User: What surface does this 67-residue minibinder cover on its target, 2-hydroxy-3-keto-5-methylthiopentenyl-1-phosphate phosphatase from Elusimicrobiota bacterium?

Target sequence: MKLAIVTDFDGTITTRDVGDFLLLNFGLATQKEIDESYLPGIKIEEWMRKYFSRIKIVNIDEIKKVIKENIKIRDGFKEVIIKFQSMNMPFEVVSGGVDLYIEEVFKINSIKLSGYYGRFNDGNIEYDFLNEKITLSDFKAMRVKYYKNKGYKTIFCGDAANDYKAAKTADITFAELRLREMLEREYYKFHPLDDFKRVMEIVCFPI

Starting binder: MMTNSDVKRAFVDYYIEAPTLPDDNEELLEALAEHMVARGEATGEDMARLIAENRARFDALFRRLGR

Model: The modelled site centres on a helical stretch of the target from D138 to K150, where nonpolar F139, A141 and M142 lie among charged and polar residues. The target's Y116 and a loop from D128 to I134 adjoin it, as do the helical residues K165 and T169. All structures and binding effects discussed here are computed, and none is measured.

User: Take the best design so far as the baseline, beginning with the starting binder. Is S to W at position 5 expected to increase affinity?

Model: No; a decrease is expected. This position is in the binder's first helix, but neither the starting design nor the mutant can be placed reliably on the target, so there are no contacts to explain the difference. S5 stays.

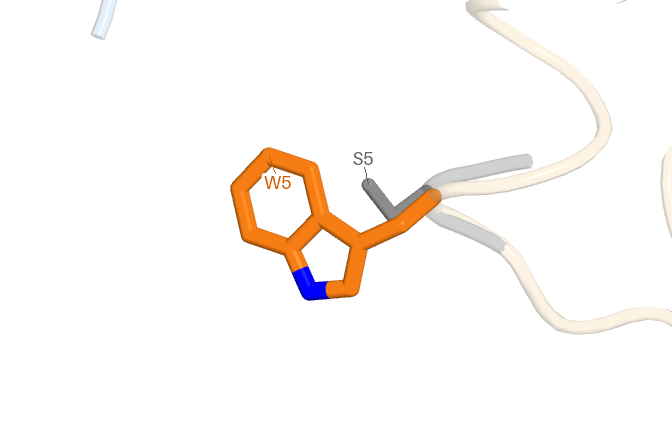
S to W at position 5, with the old binder laid onto the new pose, the old side chain gray and the new one orange; target residues, blue in close-ups, are too distant to appear. Only one of the repeated predictions is pictured each time, with dashes for its possible hydrogen bonds; the discussion ignores those that don't recur across predictions.

User: Might the mutant with R to W at position 57 bind more poorly?

Model: No; it is predicted to bind far better. With R57 in its third helix, the binder has no dependable placement. With W57 it settles onto the target, the new ring lying against the loop residues N131, K133 and I134. A broad, rigid indole can cover an isoleucine and the carbon stretch of a lysine, so it plausibly supplies an anchor that a flexible, charged arginine does not. This mutant becomes the baseline.

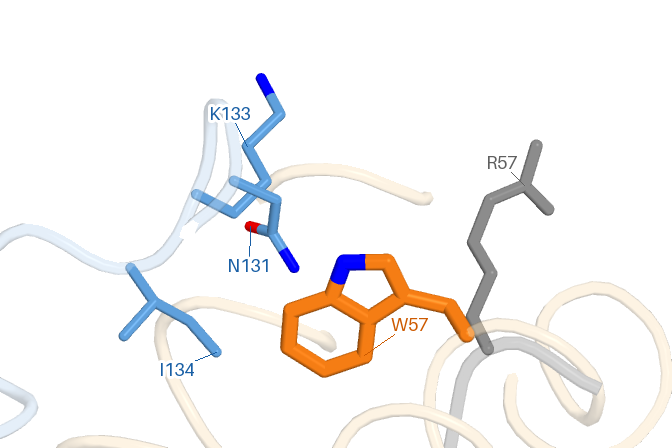
R to W at position 57, with target residues N131, K133 and I134.

User: Imagine a version that differs from the baseline only by L to H at position 21. How would its affinity compare?

Model: Its predicted affinity is much lower. L21, in a binder loop, rests against the target's K145 and N149, and its backbone hydrogen-bonds to N149. With histidine, the binder no longer has a well-defined position. The more polar ring may be a poor substitute for leucine's packing. The baseline keeps L21.

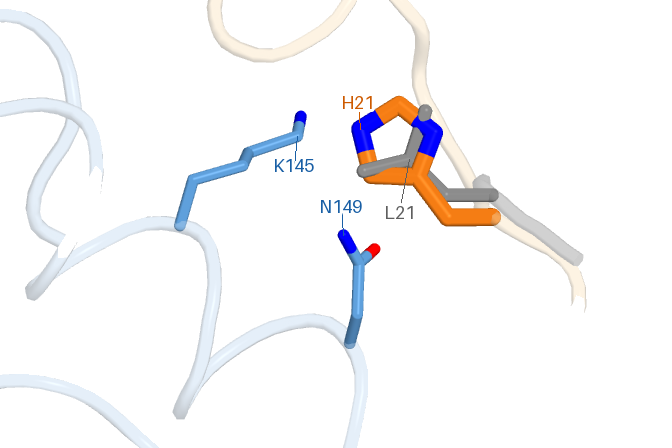
L to H at position 21, with target residues K145 and N149.

User: Compared with the baseline, does L to S at position 21 improve binding?

Model: No, predicted binding declines. Serine makes a hydrogen bond to the target's N149 but gives up leucine's packing against K145 and N149. The backbone of binder Y15 also loses its hydrogen bond to target K145. A small polar side chain apparently cannot make up for the lost surface, and L21 remains.

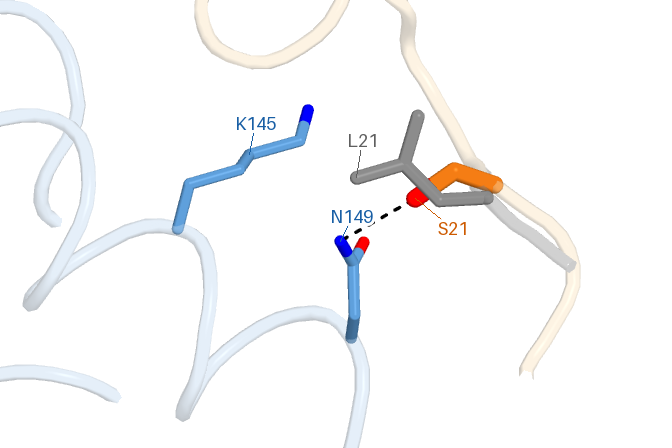
L to S at position 21, beside the target's K145 and N149.

User: Is the mutant with L to R at position 61 a stronger or weaker binder than the baseline?

Model: Far weaker, by prediction. L61, on the binder's third helix, sits against the target's I134 and M142, whereas the arginine mutant finds no reliable binding arrangement. The likely problem is the cost of taking a charged group out of water and placing it on nonpolar side chains. The replacement is dropped.

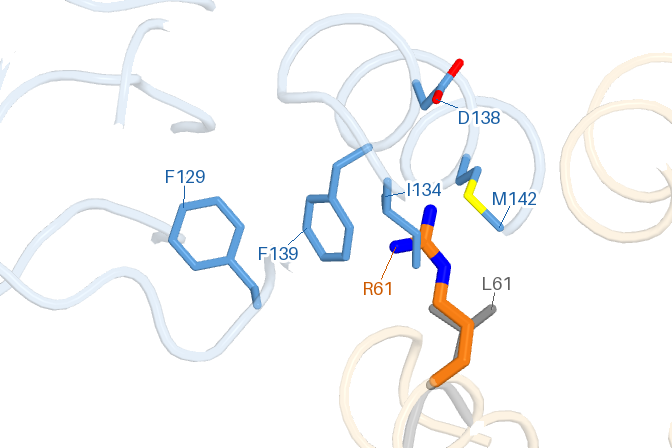
L to R at position 61, with the mutant laid onto the earlier design's pose and target residues F129, I134, D138, F139 and M142 drawn.

User: Is the binder improved by R to V at position 9?

Model: It appears not; computed binding worsens. R9, in the binder's first helix, forms a salt bridge with target D138, although it also lies near the positive charge of target K165. Valine only grazes the target's K133, and binder W57 loses its packing on that lysine. The salt bridge seems to be worth more than any repulsion that comes with it, so R9 stays.

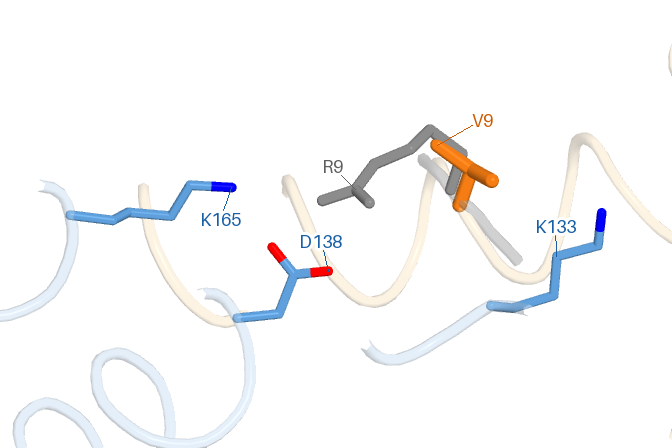
R to V at position 9, with target residues K133, D138 and K165.

User: Is L to Y at position 21 expected to raise affinity?

Model: No; a decrease is expected. Like leucine, tyrosine lies against the target's K145 and N149 and keeps the backbone hydrogen bond to N149, so the contacts do not explain the drop. Taken with histidine and serine, it suggests that leucine's particular shape and aliphatic character suit this spot. L21 is retained.

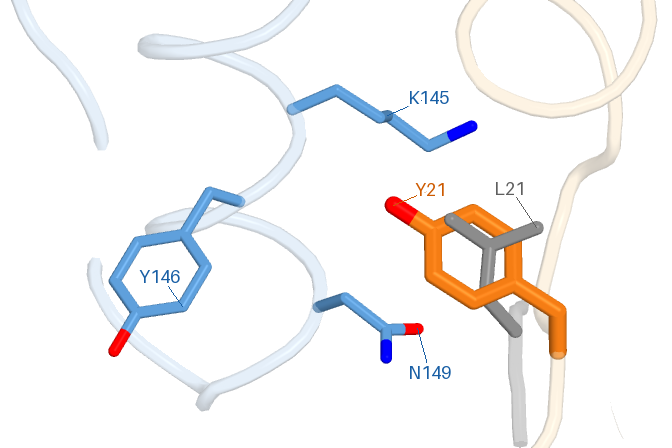
L to Y at position 21, with target residues K145, Y146 and N149.

User: Might Y to F at position 14 make binding poorer?

Model: No; predicted binding is similar. Neither ring at this position in the binder's first helix keeps a steady contact with the target, which may be why removing the hydroxyl matters little. Binder I16 gains a contact with target K165, without a clear benefit. The baseline keeps Y14.

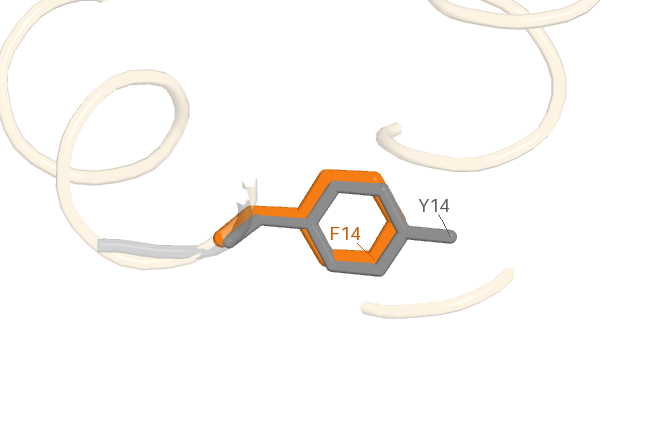
Y to F at position 14, with no target residue near enough to draw.

User: Suppose the only change is P to Q at position 19. How does affinity compare?

Model: It is predicted to be much lower than the baseline's. Both residues merely brush the target's K145, so direct contacts do not account for the loss. Proline restricts the backbone and may hold this binder loop in a shape that lets its neighbours meet the target. P19 stays.

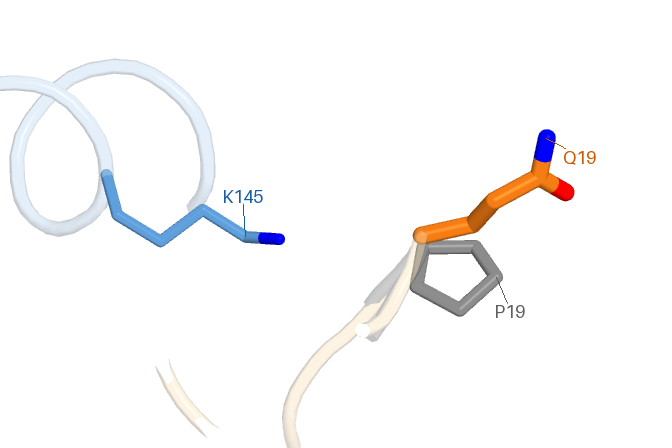
P to Q at position 19, with target residue K145.

User: Does the version with R to Y at position 67 bind better than the baseline?

Model: Yes, predicted binding improves. Both side chains, at the loop end of the binder chain, lie against the target's Y146. Elsewhere, binder R9 gains a hydrogen bond to the backbone of target K133, and binder I16 gains packing against target D138 and K165. Pairing aromatic rings may help, as may removing a positive charge near a lysine-rich surface, though the gain could also come from those distant adjustments. Y67 joins W57 in the baseline.

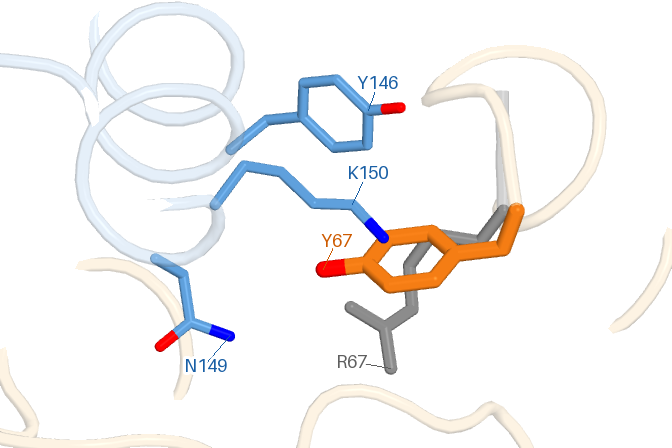
R to Y at position 67, with target residues Y146, N149 and K150.

User: Does L to I at position 61 give a stronger or weaker binder?

Model: Neither; it is predicted to be about on par with the baseline. Isoleucine keeps the contact with target I134 but not with M142. Binder D23 gains a hydrogen bond to target N149 as the backbone of binder P22 loses its own, and binder I16 comes away from target D138. A nonpolar side chain of similar size seems to be tolerated, but the baseline keeps L61.

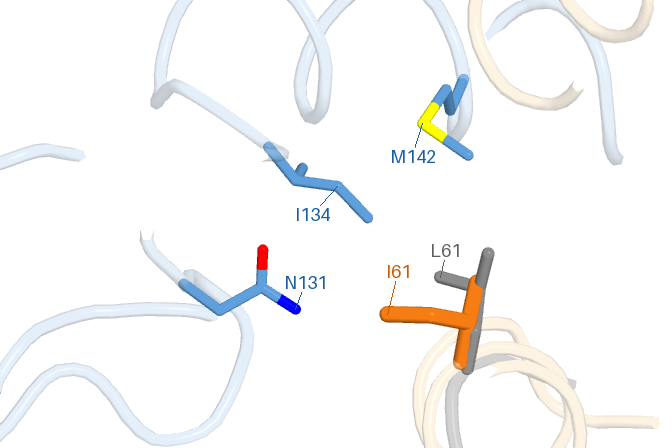
L to I at position 61, with target residues N131, I134 and M142.

User: Is the binder improved by T to L at position 20?

Model: It appears not; modelled binding is about the same. Neither threonine nor leucine at this binder loop position touches the target consistently, so the added nonpolar surface presumably has nothing to cover. T20 remains.

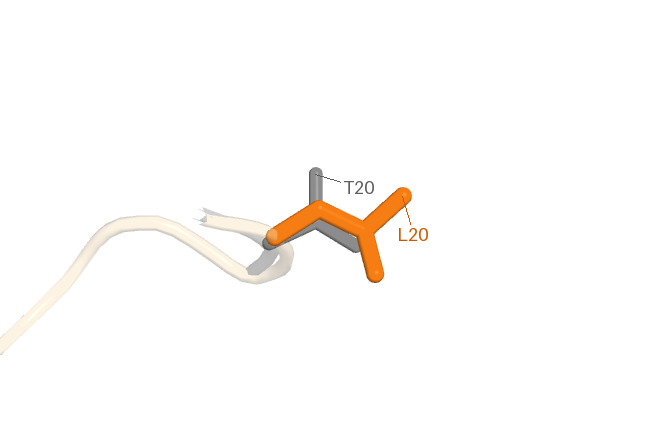
T to L at position 20, with no target residue close enough to show.

User: Is I to L at position 16 expected to increase affinity?

Model: No; a decrease is expected. I16, in the binder's first helix, fits against the target's D138, A141, M142 and K165, with a backbone hydrogen bond to K145. Leucine keeps that bond and the packing on A141 and M142, but loses D138 and K165. The backbone of binder P22 also loses its bond to target N149. Since the side chains are isomers, the position of the branch probably governs the fit. I16 stays.

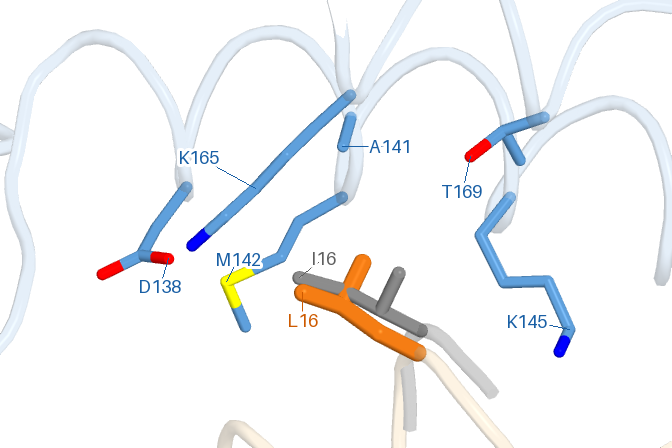
I to L at position 16, with target residues D138, A141, M142, K145, K165 and T169.

User: Might the mutant with R to I at position 64 be expected to bind more poorly?

Model: No; better binding is expected. R64, in the binder's third helix, lies against target F129 and hydrogen-bonds to the backbone of target D128. Isoleucine gives up that bond but packs against both F129 and F139, while its own backbone keeps the hydrogen bond to target Y116. Covering the phenylalanines with a nonpolar side chain appears to outweigh the lost polar contact. I64 is carried into the baseline.

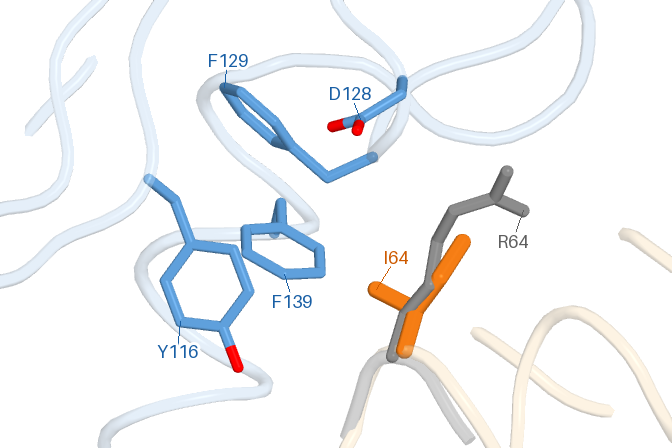
R to I at position 64, with target residues Y116, D128, F129 and F139.

User: Imagine the baseline with only L to K at position 61. How would its affinity compare?

Model: Much lower affinity is predicted. Lysine still touches target I134 but leaves M142. Binder W57 loses its packing on target N131, binder L65 loses target F139, and binder P22 loses its backbone bond to target N149. Isoleucine also gives up M142 at little cost, while arginine fares very badly, so positive charge on this nonpolar patch is the likelier cause. L61 is kept.

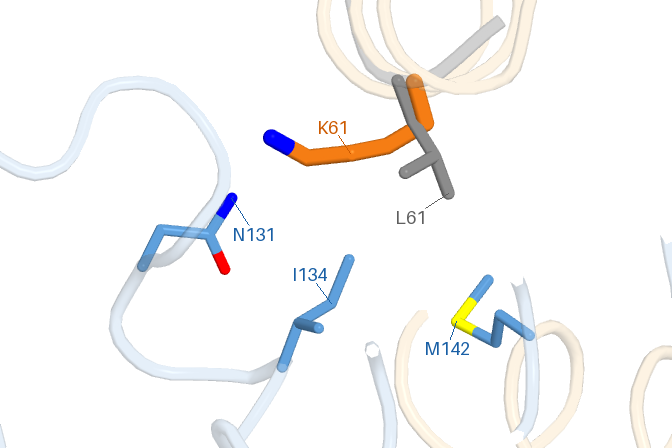
L to K at position 61, with target residues N131, I134 and M142.

User: Compared with the baseline, does E to K at position 17 improve binding?

Model: No, predicted binding is on a par. Either residue, in the binder's first helix, makes only glancing contact with target K145. Reversing a charge next to a lysine could matter, but these side chains seem too loosely engaged for it to register. E17 stays.

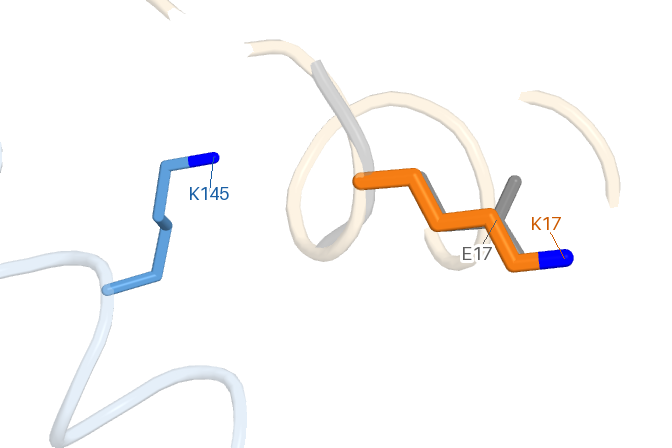
E to K at position 17, with target residue K145.

User: Which design comes out best overall?

Model: The one combining R to W at position 57, R to I at position 64 and R to Y at position 67. It is predicted to bind far better than the starting design, and its interface is modelled with confidence.

Final sequence: MMTNSDVKRAFVDYYIEAPTLPDDNEELLEALAEHMVARGEATGEDMARLIAENRAWFDALFRILGY

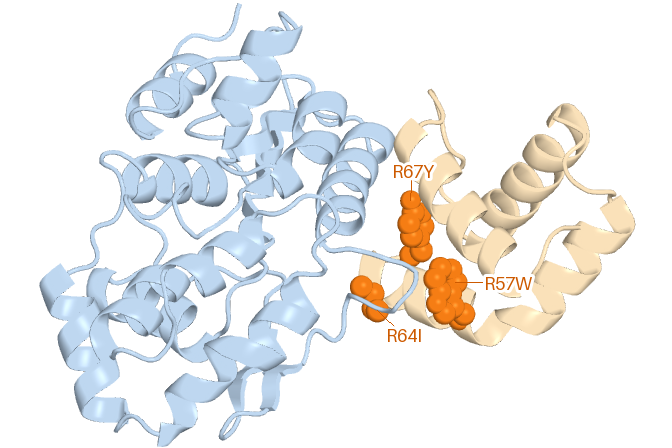
The whole final complex, with the target pale blue, the binder pale orange and the side chains that differ from the start as orange spheres.

User: What does this target want from a binder?

Model: The predictions favor aromatic and nonpolar side chains along the binder's third helix and tail. That means a large ring at 57 against target N131 and I134, leucine or isoleucine at 61 against I134, isoleucine at 64 against F129 and F139, and tyrosine at 67 against Y146. Binder L65 also covers target F139 and M142, though no replacement tests it.

On the binder's first helix and the following loop, they favor R9 for its salt bridge to target D138, the branching of I16 against target D138, A141 and M142, and L21 against target K145. Binder P19 is also favored, perhaps because it shapes a stretch whose backbone hydrogen-bonds to target K145 and N149.

The predictions argue most strongly against a positive charge at binder position 61, histidine at 21 and glutamine at 19. They also disfavor serine or tyrosine at 21, valine at 9, leucine at 16 and, on the evidence of uncertain poses, tryptophan at 5. The replacements at 14, 17 and 20, which hardly meet the target, make little predicted difference.